# Fitting a nanobody to a winged-helix domain

The surface this nanobody covered was a patchwork of short helices and loops, with hydrophobic side chains lying among charged ones. It belongs to a protein from Haloarculaceae annotated as containing a winged helix-turn-helix DNA-binding domain of the HrcA transcription repressor type.

Target sequence: MSLSPHTVLVTLCDRYDATEEPVAPDTVADLCGESPADVIRVLRSLCGTEFVVETDDGYRPTITAREFLRLNVELEDVVAVDVVDG

Starting nanobody (VHH): QVQLQESGGGLVQAGGSLTLSCAVSGLTFSTTYLGWFRQAPGKEREFVAAINVRKGKTYYTDSVKGRFTISRDNAKNTVFLQMNSLKPEDTAVYYCAALARVPVDDDDYEFNKFYWGQGTQVTVSS

Computed backbone of the complex, before any changes:
């Protein structure tokens, strides 16, 4: 199964909501059941957006990310994910 | 190059109405949403409303539902925010935004990127 940016973002938001502290990529990987290398790649890509900020202590979601998830704003995943038969 | 120009902001009494406009240029078929965000002094920018460009589905933050309406000109890349029953807590700089898919290295993922206008001030006095 491929790791989606949405899954990483949901996991990050859930952890951040519980602790109110930036989250290490290894913690996200453990929670997703995915390899740290795959999670780090997705997190780095998300840092180029309004959804995730990298800090000295890890990654945190923005208010926008948390609101979009709460409202179920449909974000189209990458084209490669749509090509993969799920 | 994506450009967004807001207009229509101003000073209005509580209970009043304003219509914000945003002219968008330089967008491609990869634009997925047009929308509005706002930032009050000392606060982080927050989502207000969005419309899916292709499907027309709209989204609103809870504090504006029933009072604000996002709409789009059928023939143009122009988006509007009709703001009714304005409250002092609606006072903010309002930003037009476009959300577009951008390709990533090696074409494995497309991520969503925001493009922002310069903002227009809305001030609601009691």
């Amino acid at each position: 199964m491929s790791l989606s940016p949405h899954t990483v973002l949901v996991t990050l938001c859930d952890r951040y909501d519980a602790t109110e502290e930036p989250v290490a990529p290894d913690t996200v990987a453990d929670l997703c059941g995915e390899s740290p290398a795959d999670v780090i790649r997705v997190l780095r890509s998300l840092c180029g957006t309004e959804f995730v900020v990298e800090t000295d202590d890890g990654y945190r979601p923005t208010i926008t990310a948390r609101e979009f998830l709460r409202l179920n704003v449909e974000l189209e995943d990458v084209v490669a994910v749509d090509v993969v038969d799920g | 190059q994506v450009q967004l120009q807001e207009s229509g902001g101003g000073l209005v009494q509580a209970g009043g109405s304003l219509t914000l406009s945003c002219a968008v240029s330089g967008l491609t078929f990869s634009t997925t949403y047009l929308g509005w965000f706002r930032q009050a002094p000392g606060k982080e920018r927050e989502f207000v409303a969005a419309i899916n460009v292709r499907k027309g589905k709209t989204y609103y933050t809870d504090s504006v539902k029933g009072r604000f309406t996002i709409s789009r000109d059928n023939a143009k890349n122009t988006v509007f925010l009709q703001m009714n029953s304005l409250k002092p807590e609606d006072t903010a700089v309002y930003y037009c935004a476009a959300l577009a898919r951008v390709p990533v290295d090696d074409d494995d993922y497309e991520f969503n990127k925001f493009y922002w206008g310069q903002g227009t001030q809305v001030t609601v006095s009691s």

Nothing was tested at the bench, so all structures and binding effects here are computed predictions. Each variant was built on the working design, the best one so far, and compared with it. Numbering is sequential along each chain rather than an antibody scheme, and substitutions always refer to the nanobody.

## L99I, R101Q and N112Y

These substitutions all fell in CDR3. R101 had formed a salt bridge with target E76, while L99 only grazed target F68 and L75, and N112 brushed T49, F51, L75 and E76.

The variant scored above the start and became the working design. In a shifted pose, I99 packed against target F68 and Y112 against F51 and L75, while Q101 just reached V78. Better hydrophobic packing probably outweighed the lost salt bridge.

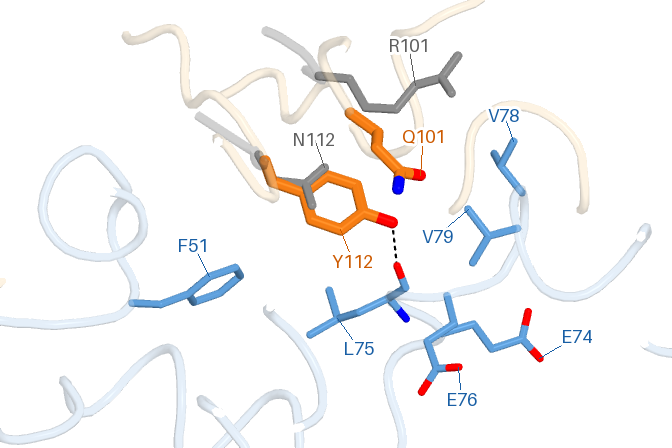
N112Y and R101Q near target F51, L75, E76 and V78, with old side chains gray, new ones orange and target residues blue. In every panel, a dashed line is a polar contact in that particular model; the text follows the consensus of the predictions, so the two can differ.

## Y33I and Y59S

Y33 in CDR1 and Y59 in CDR2 both rested on target V73, and Y33 also hydrogen-bonded to the backbone of E74.

Replacing them was predicted to diminish binding sharply, and no reliable pose emerged. The smaller side chains may have left V73 poorly covered.

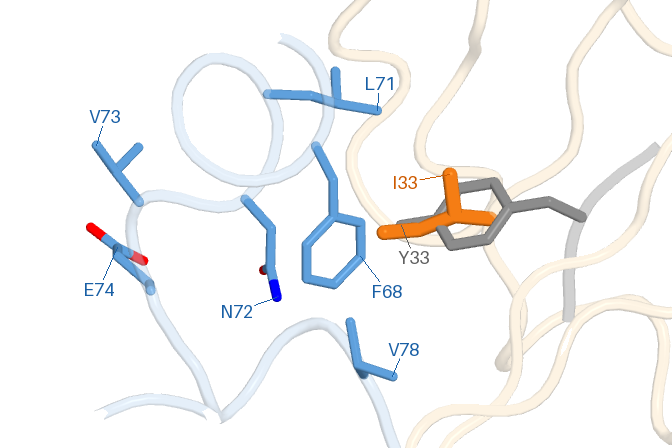
Y33I beside target L71, V73 and E74.

## D108Y, F111L and Y112G

Within CDR3, D108 barely met target R41. F111 sat among target P5, H6, L46, F51 and L75, and Y112 shared the last two.

This combination scored below the working design. Y108 and G112 made backbone hydrogen bonds to target V83 and V78, and L111 packed on P5, S45, L46, T49 and A80. Neither 111 nor 112 still packed on F51 or L75, a likely cost, and framework R45 lost its salt bridge to target E50.

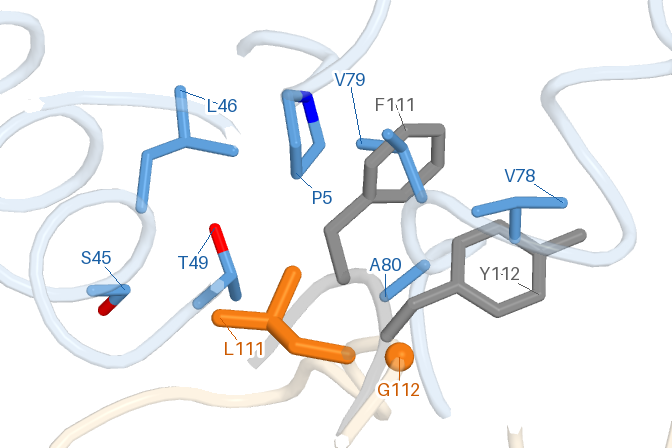
F111L and Y112G with target P5, L46, T49 and V78.

## T32R, D107S and F111L

T32 in CDR1 had no lasting contact, D107 in CDR3 skimmed target R41, and F111 occupied its largely hydrophobic pocket.

The changes were predicted to destabilize the complex. R32 hardly touched target D77, and S107 found no partner. L111 again missed H6, F51 and L75, suggesting that leucine was too small to span the pocket.

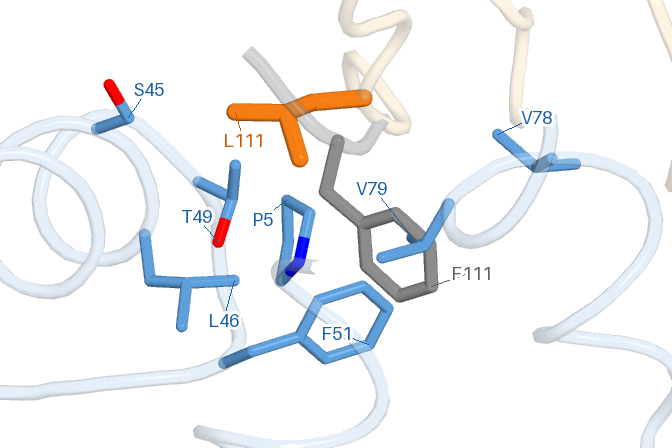
F111L near target P5, S45, L46 and T49.

## Y33T, D107E and F114L

Y33 had held target V73 and E74, D107 lay at the edge of R41, and F114 in CDR3 covered T49, E50 and F51.

The variant scored far below the working design. The pose moved, and E107 gained a salt bridge to target R41, but T33 only brushed D77 and V78. L114 kept E50 and F51, while nanobody R45 let go of E50. The new ion pair apparently could not repay these losses.

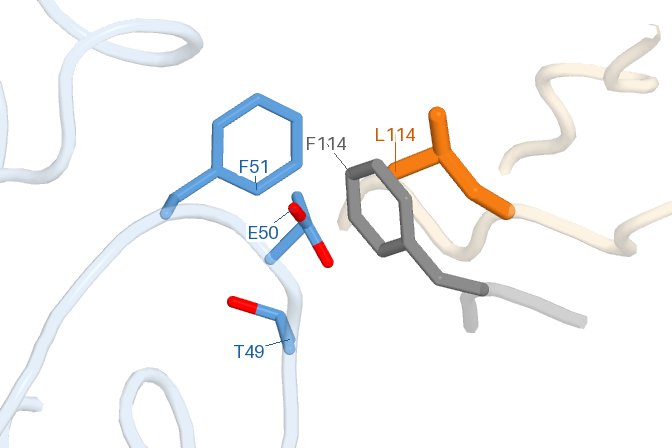
F114L against target T49, E50 and F51.

## K55R, Q101V and F111W

K55 in CDR2 had paired with target E74, Q101 lightly touched V78, and F111 lay in the pocket by P5 and L46.

Predicted binding diminished. W111 fitted the pocket and reached target L9, but the pose shifted. R55 merely grazed E76, V101 had no steady contact, and Y33 lost its hydrogen bond. Weakening the hold on target E74 may have cost more than the larger ring offered.

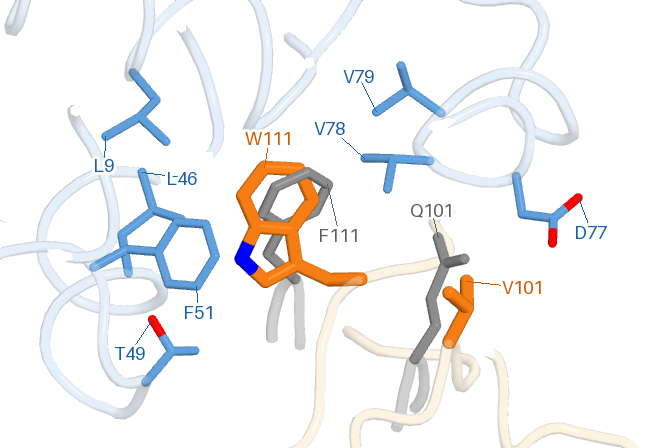
F111W and Q101V with target L9, L46, F51 and V78.

## Y59R, Q101I and F111Y

Here the old residues were Y59 on target V73, Q101 at the fringe of V78, and F111 in its pocket.

The substitutions were predicted to destabilize the complex greatly. With no dependable pose, the cause was unclear, although a charged arginine seems a poor partner for valine.

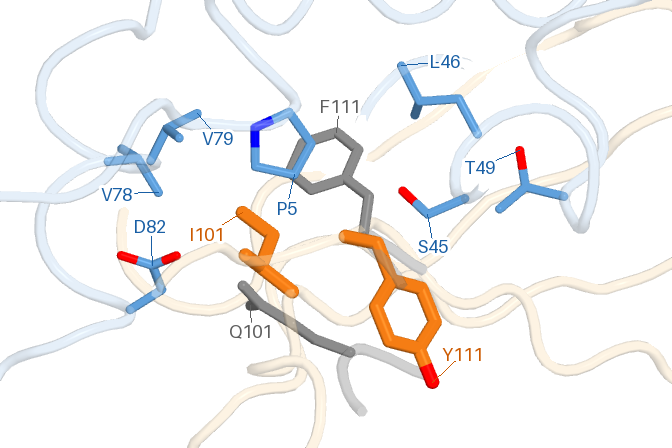
F111Y and Q101I near target P5, L46, T49 and V78.

## Y33R and Y59T

Both tyrosines that rested on target V73 were exchanged, this time for polar residues.

The pair scored far lower and could not be placed with confidence. Any attraction between R33 and the acidic target loop seemingly failed to replace the aromatic packing.

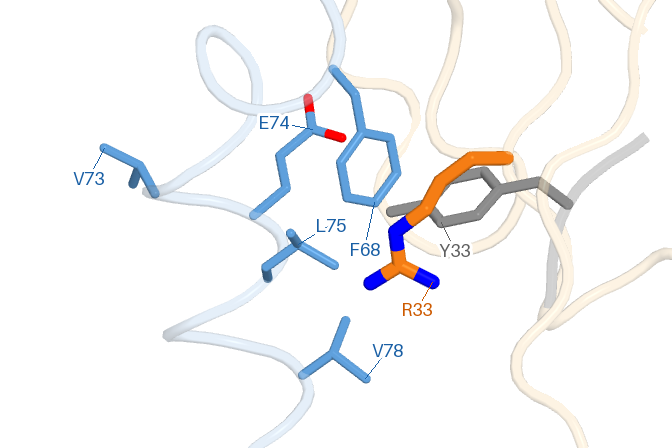
Y33R beside target V73, E74 and L75.

## Y59N, Y109H and Y112K

Y59 had contacted target V73. In CDR3, Y109 packed on P5 and made a backbone hydrogen bond to S45, while Y112 lay on F51 and L75.

A steep fall in binding was predicted, with no trustworthy pose. Each change put a more polar side chain against a hydrophobic partner, so any could have contributed.

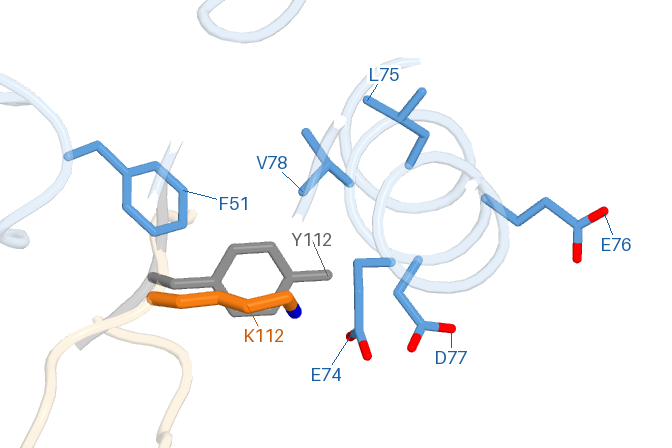
Y112K near target F51, L75 and E76.

## Y59N, F111Q and F114G

The rings exchanged here had covered target V73 (Y59), the pocket (F111), and T49, E50 and F51 (F114).

This variant fell far below the working design and had no settled pose. It probably gave up too much nonpolar surface at once.

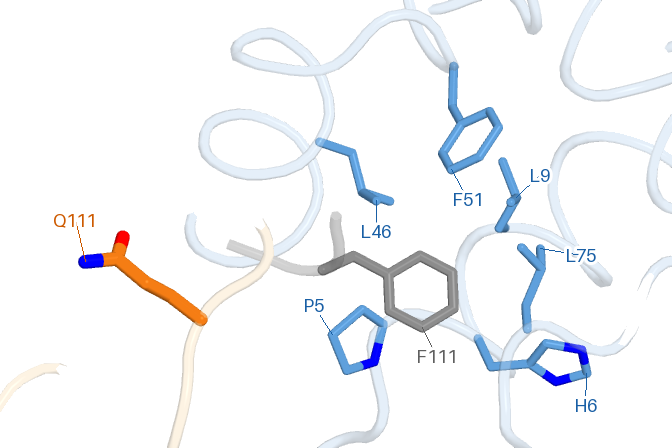
F111Q, laid onto the earlier design's pose, among target P5, H6, L46 and F51.

## Y59I, Q101V and E110Q

Y59 had packed on target V73, Q101 skimmed V78, and E110 in CDR3 made a backbone hydrogen bond to S45.

The complex was predicted to be much less stable, and its geometry was uncertain. Isoleucine kept position 59 hydrophobic, so shape may matter there too, though the other substitutions cloud that reading.

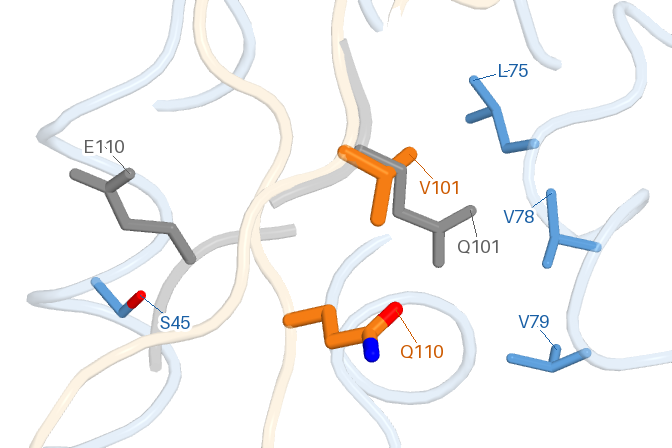
E110Q and Q101V, laid onto the earlier design's pose, near target S45 and V78.

## Y33P and F114L

Y33 had engaged target V73 and E74, and F114 had covered T49, E50 and F51.

Together the substitutions scored far below the working design, without a credible pose. Proline could not supply tyrosine's reach or hydroxyl, and it may also have strained the backbone.

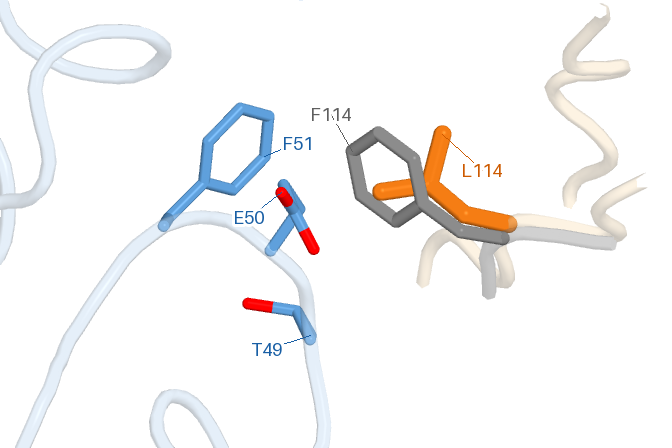
F114L, laid onto the earlier design's pose, by target T49, E50 and F51.

## Y33K, Y59V and D105E

The tyrosines on target V73 changed alongside D105, a CDR3 residue with no steady contact.

Binding was predicted to diminish greatly, and no convincing pose was found. Since D105 had been idle at the interface, the tyrosines were the likelier explanation.

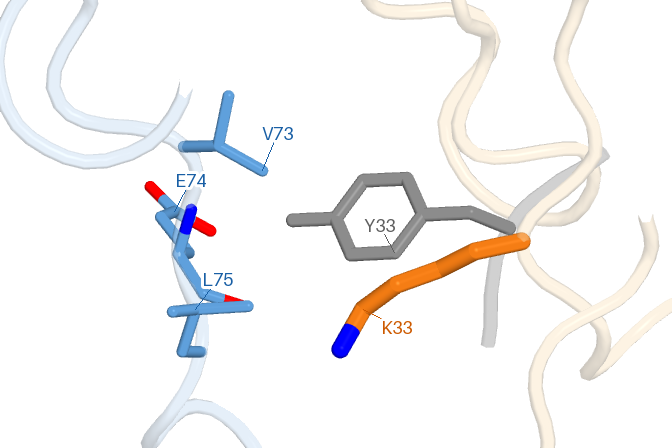
Y33K, laid onto the earlier design's pose, with target V73, E74 and L75.

## Y59P and Q101R

Y59 had leaned on target V73, and Q101 made only glancing contact with V78.

The result scored below the working design. P59 still packed on V73, and R101 packed on V78 and hydrogen-bonded to its backbone. However, the pose shifted, and both Y33 and K55 lost their bonds to target E74. Touching V73 was apparently not enough to keep this loop aligned.

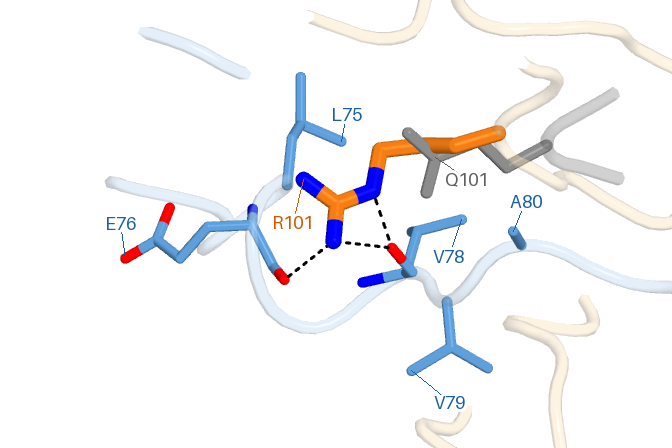
Q101R near target E76, V78 and V79.

## D105E, E110P and Y112N

In CDR3, D105 had no regular partner, E110 bonded through its backbone to target S45, and Y112 packed on F51 and L75.

Strong destabilization was predicted, leaving the pose unresolved. Asparagine removed the ring gained earlier at 112, and proline may have distorted the loop.

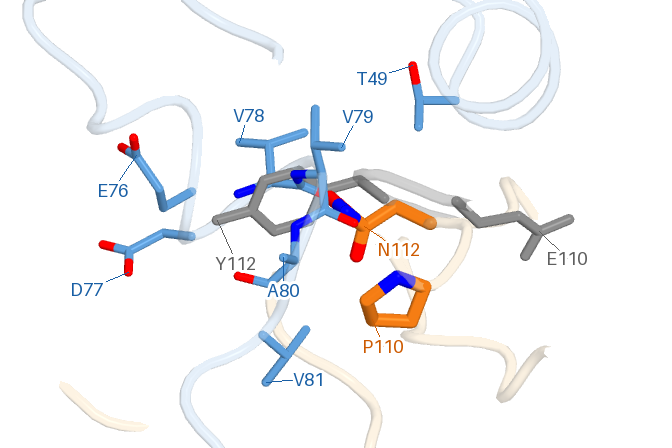
Y112N and E110P near target T49, E76 and V78.

## Q101R and D108Y

Both CDR3 residues had been marginal, Q101 beside target V78 and D108 beside R41.

The pair was predicted to boost binding and became the working design. The restored R101 formed a salt bridge with target E76 and a hydrogen bond to the backbone of D77, while Y108 packed on V78. Each had appeared in a lower-scoring variant, but here Y59, F111 and Y112 stayed intact, which may explain the difference.

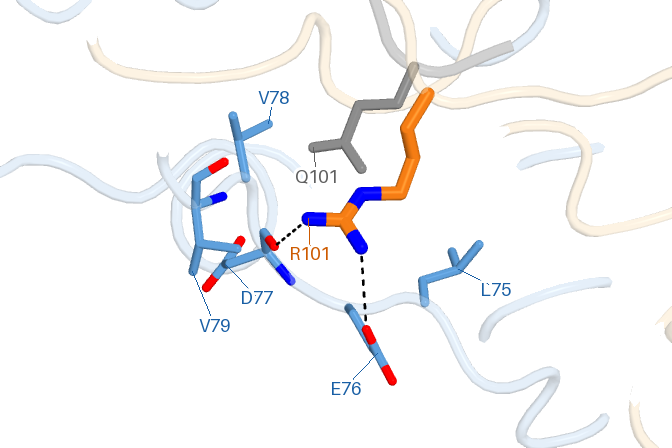
Q101R with target E76, D77 and V78.

## F29I, Y59F and F111Y

In the updated design, F29 in CDR1 packed on target V84, Y59 on V73, and F111 on P5, H6, L9, L46, F51 and L75.

The variant scored far lower. In a shifted pose, I29 lost contact, F59 kept V73, and Y111 lay outside the pocket against T49. The vacated pocket was a plausible cost, but the contacts did not reveal which substitution caused the move.

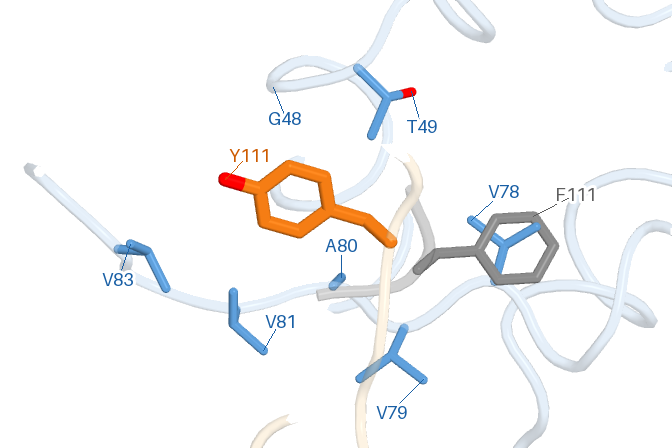
F111Y near target G48, T49 and V78.

## Y59S and Y112A

Y59 had covered target V73, while Y112 packed on F51 and L75 and now hydrogen-bonded to the backbone of E76.

Shrinking both was predicted to destabilize the complex severely, and no reliable pose remained. Serine and alanine were presumably too short to maintain that packing.

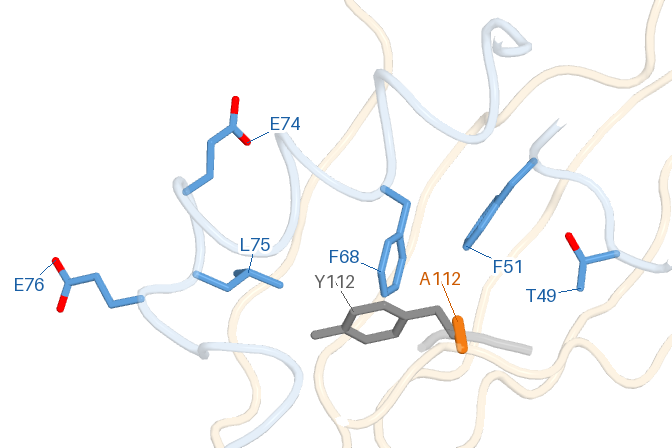
Y112A near target F51, L75 and E76.

## T32R and F111Y

T32 still lacked a steady partner, and F111 filled the pocket that included target H6.

These substitutions were predicted to stabilize the complex and were carried forward. R32 formed a salt bridge with target D77, and Y111 stayed in the pocket and hydrogen-bonded to H6. R101 and Y112 traded their bonds to E76 for hydrogen bonds to the backbone of L75. Tyrosine could evidently fit at 111, so the earlier drops with F111Y may have depended on its companions, which both times included a change at Y59.

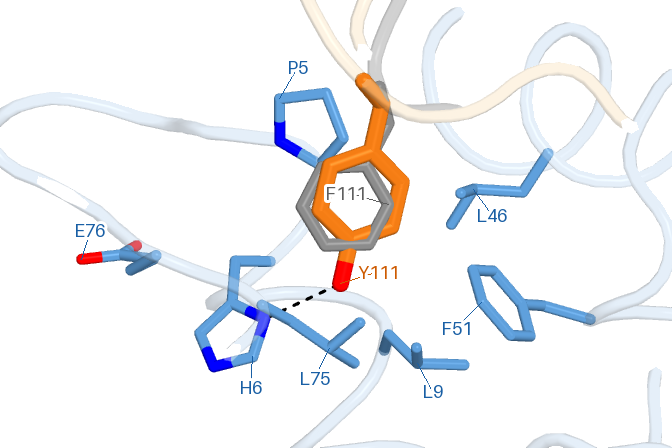
F111Y among target P5, H6, L9, L46 and F51.

## The resulting design

That last variant was the best overall. It carried T32R, L99I, D108Y, F111Y and N112Y, with R101 restored, and scored far above the start, although its predicted interface was only moderately confident.

Final nanobody: QVQLQESGGGLVQAGGSLTLSCAVSGLTFSTRYLGWFRQAPGKEREFVAAINVRKGKTYYTDSVKGRFTISRDNAKNTVFLQMNSLKPEDTAVYYCAAIARVPVDDDYYEYYKFYWGQGTQVTVSS

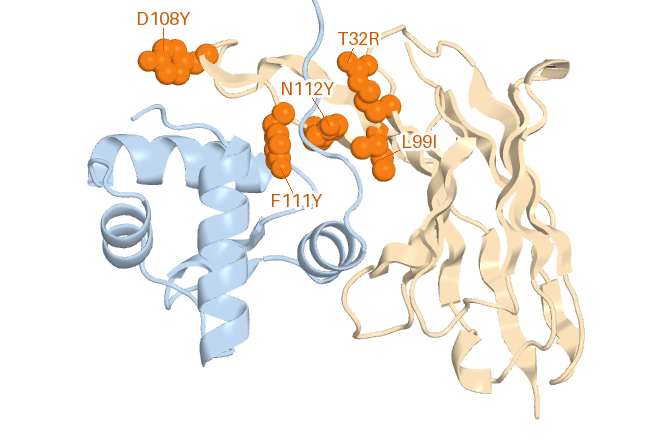
The final complex, with the target pale blue, the nanobody pale orange and side chains that differ from the start as orange spheres.

## What this target wants from a binder

The predictions favor aromatic side chains at the main hydrophobic sites, though substitutions always came in groups and individual credit remains an inference. Nanobody position 111 suited phenylalanine or tyrosine in the pocket of target P5, H6, L9, L46 and F51, with tyrosine able to bond to H6. Y112 covered target F51 and L75, and F114 covered E50, F51, T64 and F68. Nanobody I99, F37 and F47 added packing around target F68.

They also favor keeping Y33 and Y59 on target V73. Every variant that replaced either scored lower, usually by a wide margin.

Around this core, the models favor complementary charges: nanobody R32, K55 and R45 opposite target D77, E74 and E50, and nanobody E44 and D62 opposite target R60 and R70. R101 offered a hydrogen bond to the backbone of the acidic loop.

The changes to avoid, on these predictions, are swapping the key rings for small, aliphatic or charged side chains, loosening the hold on target E74, and gaining a peripheral salt bridge at the expense of central packing.